A surface rich in carboxylates and amides is already well served by water, so a binder must replace the hydrogen bonds it displaces while finding some nonpolar surface to cover. That was the problem posed to a nanobody by the HTH cro/C1-type domain-containing protein from Christensenella. All structures and binding effects described here were computed and would need experiments to confirm them.

Target sequence: MVMKKFKLLRLKMYDQDITQEDIAQHIANVLNNTCSISHISDLFNGRSSWRMDEAYAVLDLLKVPHSELHKYFPKDGERSCFVQI

Starting nanobody: DVQLVESGGGSVQAGGSLRLSCAASGKTSSIYKMGWFRQAPGKEREGVAAGSTSSDTTYYADSVKGRFTVSLDNAENTVYLQMNSLKPEDTALYYCAASTLPRRDGLRRRIYLYWGQGTQVTVSS

Structure prediction before any mutation:
Amino acid sequence: MVMKKFKLLRLKMYDQDITQEDIAQHIANVLNNTCSISHISDLFNGRSSWRMDEAYAVLDLLKVPHSELHKYFPKDGERSCFVQI
Amino acid sequence: DVQLVESGGGSVQAGGSLRLSCAASGKTSSIYKMGWFRQAPGKEREGVAAGSTSSDTTYYADSVKGRFTVSLDNAENTVYLQMNSLKPEDTALYYCAASTLPRRDGLRRRIYLYWGQGTQVTVSS
């Protein structure tokens, strides 16, 4: 089974009906940068690292306090958890 | 870092009209949709009308189509709601809301990150 990075973040997005495309658009609009769906895919799969400003922007969209950053963006991307419904 | 201030609420007789305004300030360049929601006592907050800051796309609840008109002034970062032919069932607290998400359904509450404090509209029979 392939290990999924950022499992708590993915669950929060599912609960709030927020897609990776929504994340990409939000980051681009808030940070005045281009943020492609492929860049977001790379971040969620660990092929690229989250910048702090990107991570905080995601927490804002999900209405999560910035103090919980480490919970949703752990050092190794929440590895070793298997996704349950 | 986006603040929304509503105005224009009040009391009116059934059949009357009101115009709501909502001015956005702060990091307004991140806003791609602005809209109006309402909440009557004991009911869920529901979408009323919304518009895009980047296109002519507008959204209306079925209950207000033909009576309410949403419009945006992008130069002033302001959204308006013209409410005509008001009915007692339109009585509610009306909230202005803003979203950074340009392509989602504008009446979905969940896509709105920024909210005003609300302005009361009361329609008497």

Numbering ran sequentially along each chain, without an antibody scheme. Each mutant was compared with the baseline, the best design up to that point.

The R103I mutant's predicted affinity for the target decreased. It removed a positive charge from CDR3, but neither it nor the starting design could be placed reliably on the target, so no contact explained the loss.

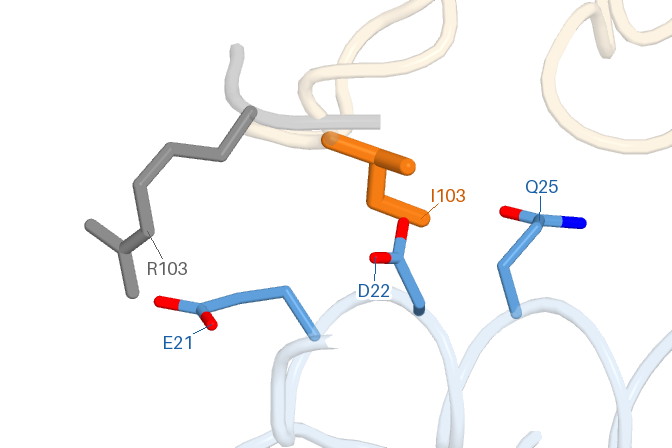
R103I near target Glu21, Asp22 and Gln25, with the old binder laid onto the new pose, the old side chain gray, the new one orange and target residues blue. The close-ups each come from a single predicted structure, whose polar contacts are dashed; a bond that most other predictions lack is treated as absent in the text.

Introduced into the baseline, S29Q produced no net change in predicted binding. The longer amide side chain in CDR1 left the binding mode unresolved and was not kept.

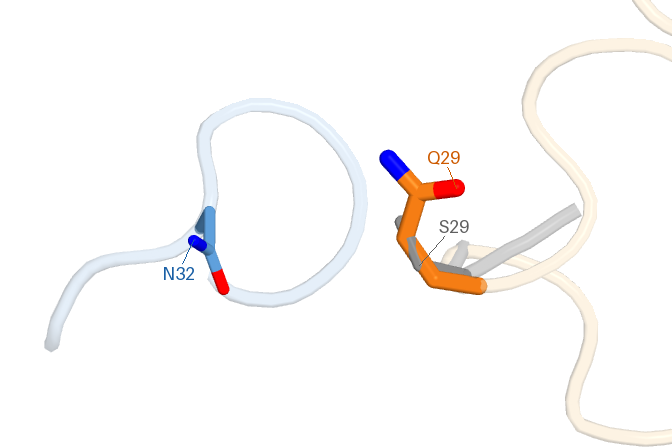
S29Q near target Asn32.

The R103Y mutant was predicted to be a worse binder than the baseline. Again there was no dependable pose, although losses with both an aliphatic and an aromatic replacement suggested that the arginine's charge mattered.

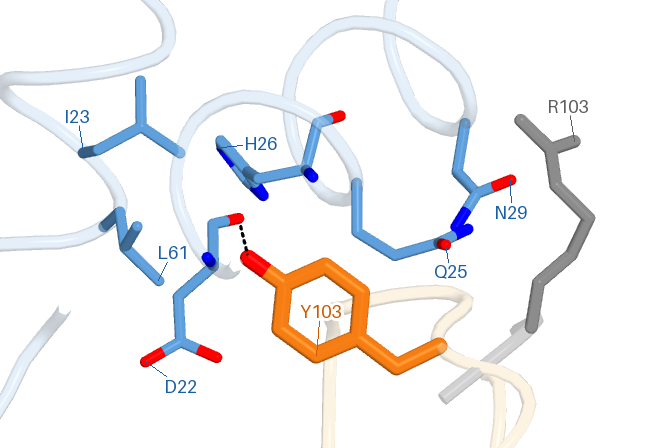
R103Y near target Asp22, Gln25 and His26, with the old binder laid onto the new pose.

Y32R+R110Q seemed to enhance predicted affinity greatly and became the baseline. A credible pose emerged, in which Arg32 in CDR1 lay against target Asn29 and hydrogen-bonded to it, while Gln110 in CDR3 made a backbone hydrogen bond to target Lys63. Arginine offers donors suited to an amide oxygen, and removing a positive charge near a lysine may have eased repulsion. Neither substitution was made alone, so the credit could not be divided.

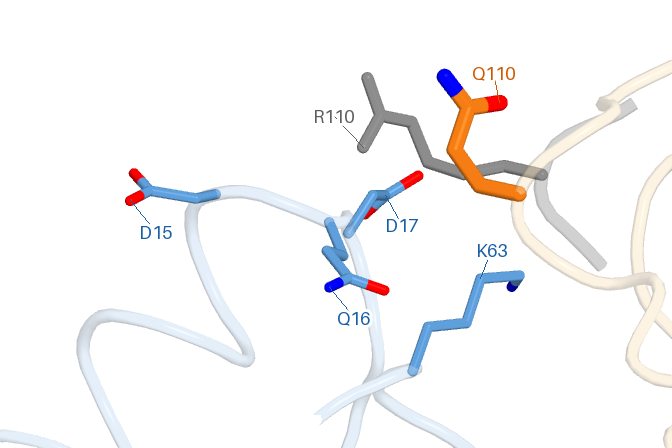
R110Q near target Gln16, Asp17 and Lys63.

The sequence containing R32G was modelled as binding more loosely. Glycine gave up the hydrogen bond and packing with target Asn29, and a new hydrogen bond from binder Gln110 to target Gln16 apparently did not compensate. This suggested that Arg32 contributed something beyond the removal of tyrosine.

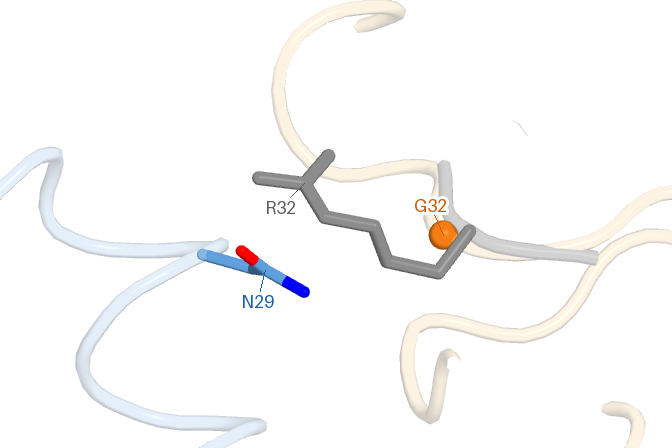
R32G near target Asn29.

The S52A+R104S mutant's computed affinity increased, and both substitutions were carried forward. Position 52 in CDR2 had no persistent target contact before or after. Binder Arg104 had formed salt bridges with target Asp17 and Asp22, bonded to the Asp17 backbone and rested against Asp22. Ser104 did none of this, but binder Arg103 took over those contacts, leaving target Glu21, while binder Arg108 lost its salt bridge to Asp17. One arginine may have fitted this acidic patch better than several competing ones, although an indirect effect of Ala52 remained possible.

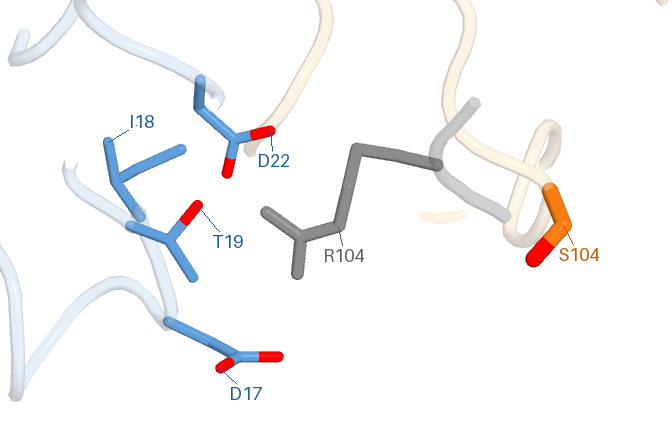
R104S near target Asp17, Thr19 and Asp22.

Introduced into the baseline, R103Y+L113W produced a large loss in predicted binding. Binder Arg103 had paired with both target aspartates and Leu113 had leaned on target Asp60, whereas the mutant had no reliable placement. Lost charge, the bulk of tryptophan or both could have been responsible.

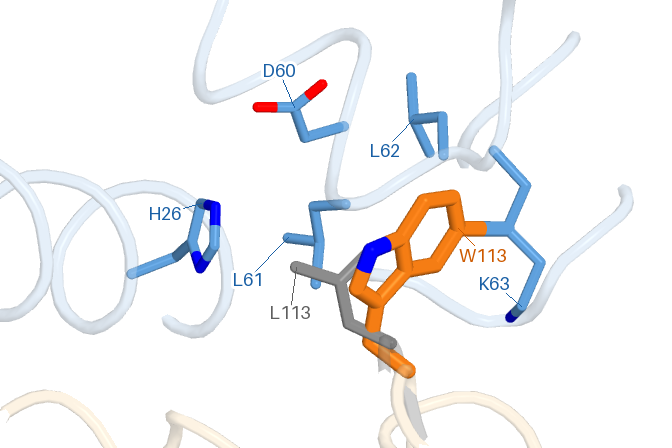
L113W near target His26, Asp60, Leu61 and Lys63.

The Q110N+Y112S mutant was predicted to be a far worse binder than the baseline. Both original residues had made backbone hydrogen bonds to target Lys63, and the pose became uncertain without them. Since such bonds need no particular side chain, the shorter replacements may have acted by changing the shape of CDR3.

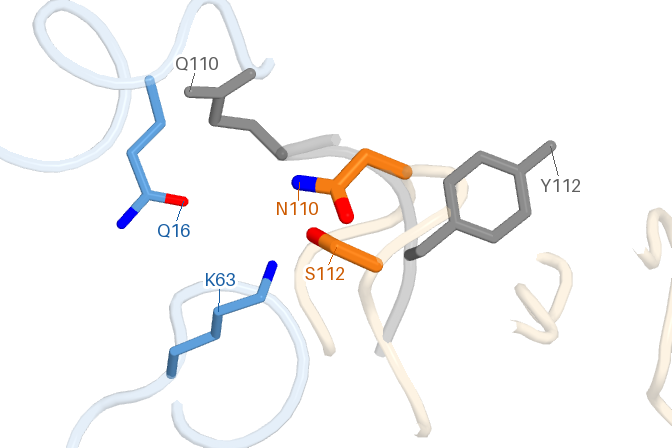
Q110N+Y112S laid onto the earlier design's pose, near target Gln16 and Lys63.

R32N+T100S seemed to diminish modelled affinity sharply. Binder Arg32 had engaged target Asn29, while Thr100 had packed against and hydrogen-bonded to target His26 and made a backbone bond to Asn29. No convincing pose survived. Both replacements were still polar, so arginine's reach or threonine's methyl group may have been what was missing.

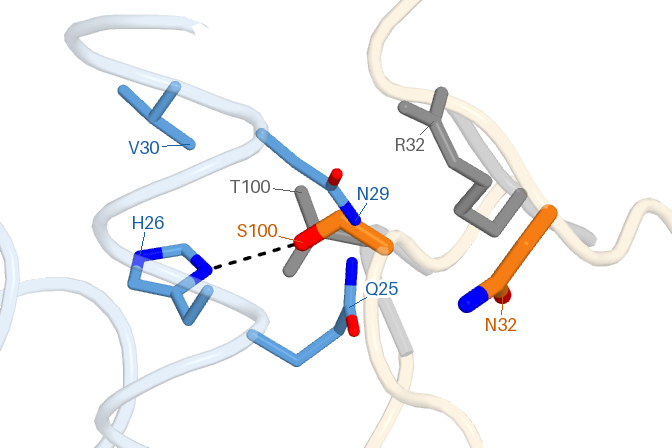
R32N+T100S near target Gln25, His26, Asn29 and Val30.

The sequence containing L101N+R103Y was predicted to bind far more loosely. Binder Leu101 had nestled among target Asp22, His26 and Leu61, next to the salt bridges of Arg103, but the mutant could not be positioned with confidence. It probably sacrificed both nonpolar packing and charge pairing, in unknown proportions.

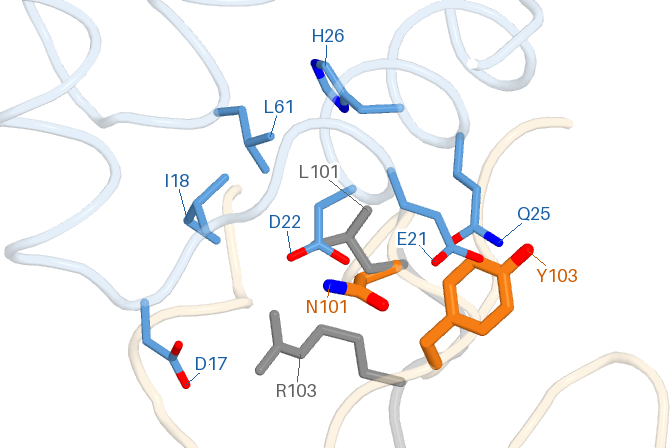
L101N+R103Y laid onto the earlier design's pose, near target Asp17, Asp22, His26 and Leu61.

The S29V+Y112W mutant's predicted affinity decreased steeply. Binder Ser29 had only grazed target Asn32, and valine made no lasting contact. Trp112 merely brushed target Lys63, where tyrosine had made a backbone hydrogen bond. Elsewhere, binder Lys27 lost its bond to the target Val30 backbone and Arg103 lost its salt bridge to target Asp17, although an unfavorable approach of binder Asp105 to Asp17 also disappeared. Such scattered changes suggested that the interface had shifted.

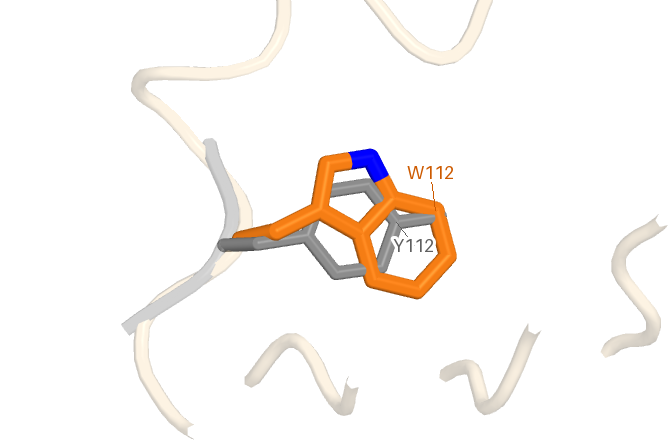
Y112W in close-up.

Introduced into the baseline, R32Y+L101N produced a large loss in computed binding. The contacts of Arg32 with target Asn29, and of Leu101 with target Asp22, His26 and Leu61, gave way to an undefined binding mode. This fitted the earlier losses at both positions without separating them.

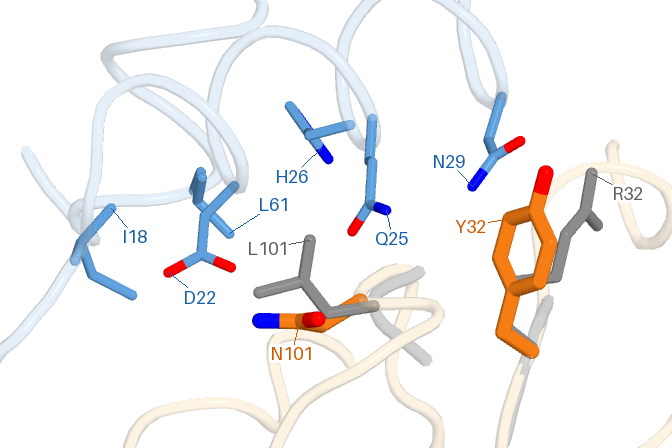
R32Y+L101N laid onto the earlier design's pose, near target Asp22, His26, Asn29 and Leu61.

The P102T+R103K mutant was predicted to be about as good a binder as the baseline and was not adopted. Proline had simply rested on target Gln25; threonine kept that packing and added backbone and side-chain hydrogen bonds, and binder Leu101 also reached Gln25. Lys103 preserved the contacts with target Asp22 and the Asp17 backbone but lacked the Asp17 salt bridge. A gain and a loss may have cancelled, or both substitutions may have been neutral.

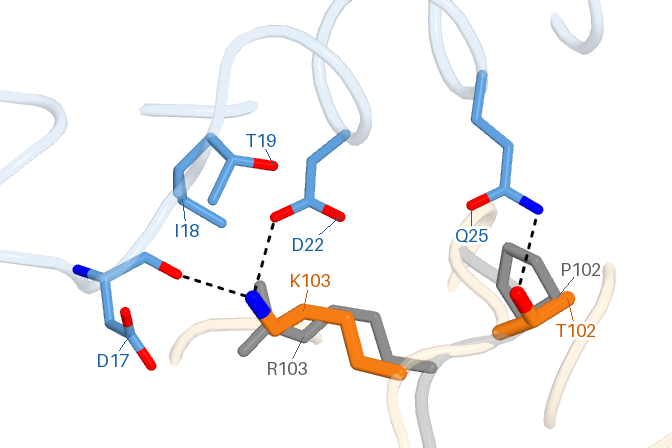
P102T+R103K near target Asp17, Asp22 and Gln25.

L101R+Y112N seemed to diminish predicted affinity severely. Leucine's packing around target His26 and Leu61 and tyrosine's backbone bond to target Lys63 could no longer be traced in any trustworthy pose. A charged group may have been poorly suited to leucine's partly nonpolar seat, but position 112 could also have caused the loss.

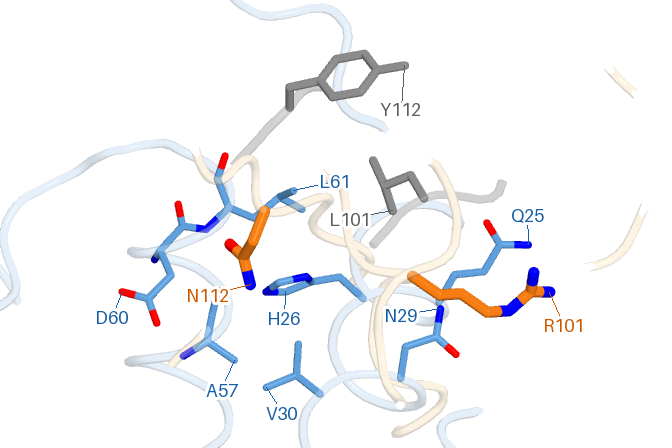
L101R+Y112N laid onto the earlier design's pose, near target His26, Asp60 and Leu61.

The sequence containing P102S was predicted to bind more tightly and became the baseline. Serine exchanged proline's packing on target Gln25 for backbone and side-chain hydrogen bonds to it. Binder Leu101 gained packing on Gln25, as did binder Ser30 on target Asn29. Unlike proline, serine has a backbone NH and a hydroxyl, both plausible partners for an amide. Threonine had made similar bonds without a net gain, perhaps because of its extra methyl group or the accompanying R103K.

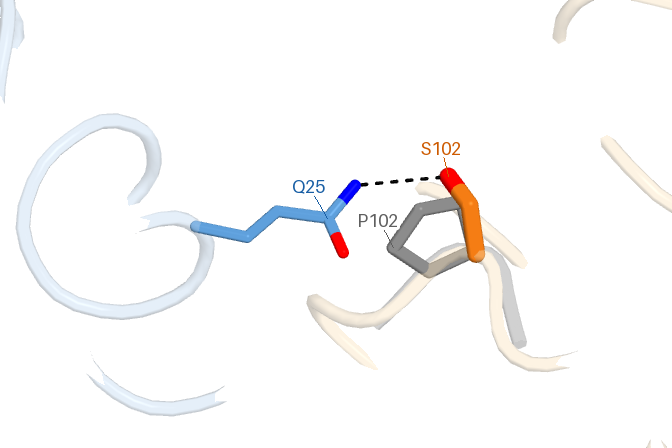
P102S near target Gln25.

The S30M+R108H mutant's computed affinity decreased. Methionine lay against target Asn29 and Val30, as serine had. Binder Arg108 had bonded to the backbones of target Gln16 and Asp17, whereas histidine bonded only to Asp17. Binder Gln110 gained packing on Gln16, but Leu101 lost touch with target Leu61. Histidine's shorter reach or displacement by the larger methionine could have explained the decline.

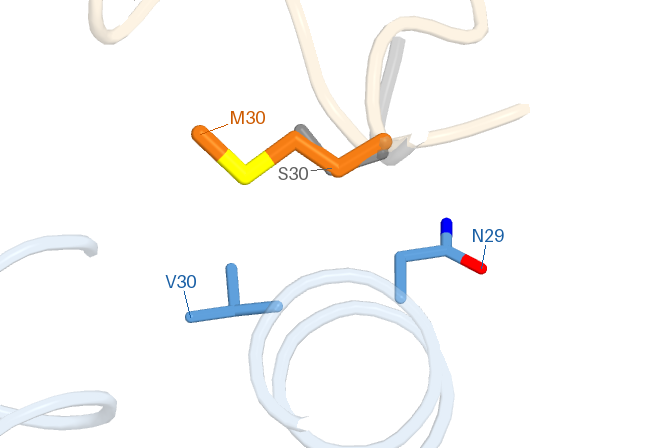
S30M near target Asn29 and Val30.

The best design overall carried Y32R+S52A+P102S+R104S+R110Q. It was predicted to bind far better than the start, with moderate confidence in its modelled interface.

Final nanobody: DVQLVESGGGSVQAGGSLRLSCAASGKTSSIRKMGWFRQAPGKEREGVAAGATSSDTTYYADSVKGRFTVSLDNAENTVYLQMNSLKPEDTALYYCAASTLSRSDGLRRQIYLYWGQGTQVTVSS

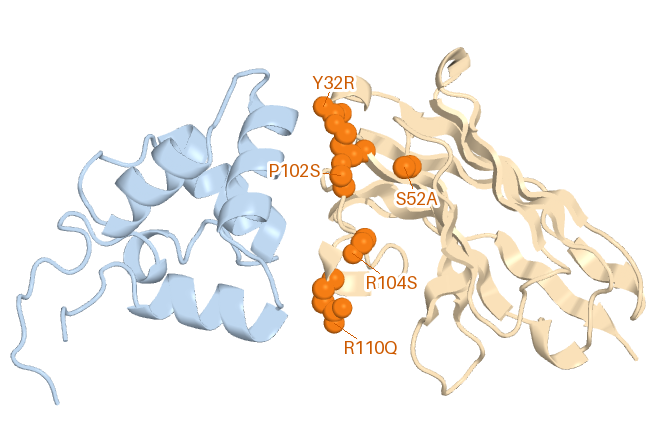
The final complex, with the target pale blue, the binder pale orange and side chains that differ from the start as orange spheres.

The predictions favored an interface carried mainly by binder positions 100 to 103: threonine against target His26 and Asn29, leucine packed toward His26 and Leu61, a small hydroxyl residue bonding to Gln25, and a cation, with arginine reaching both Asp17 and Asp22. Long hydrogen-bond donors flanked this core, with binder Arg32 at target Asn29 and Arg108 at the target backbone of Gln16 and Asp17. Binder Gln110 and Tyr112 held target Lys63 through backbone bonds, and Leu113 covered target Asp60.

The predictions disfavored uncharged residues at binder position 103 and removal of the side chain at 32. On the less direct evidence of paired substitutions, they also argued against polar residues at 101, replacing Tyr112, and additional arginines at 104 and 110. Binder Asp105 remained close to target Asp17, a possible repulsion that no substitution at 105 had tested.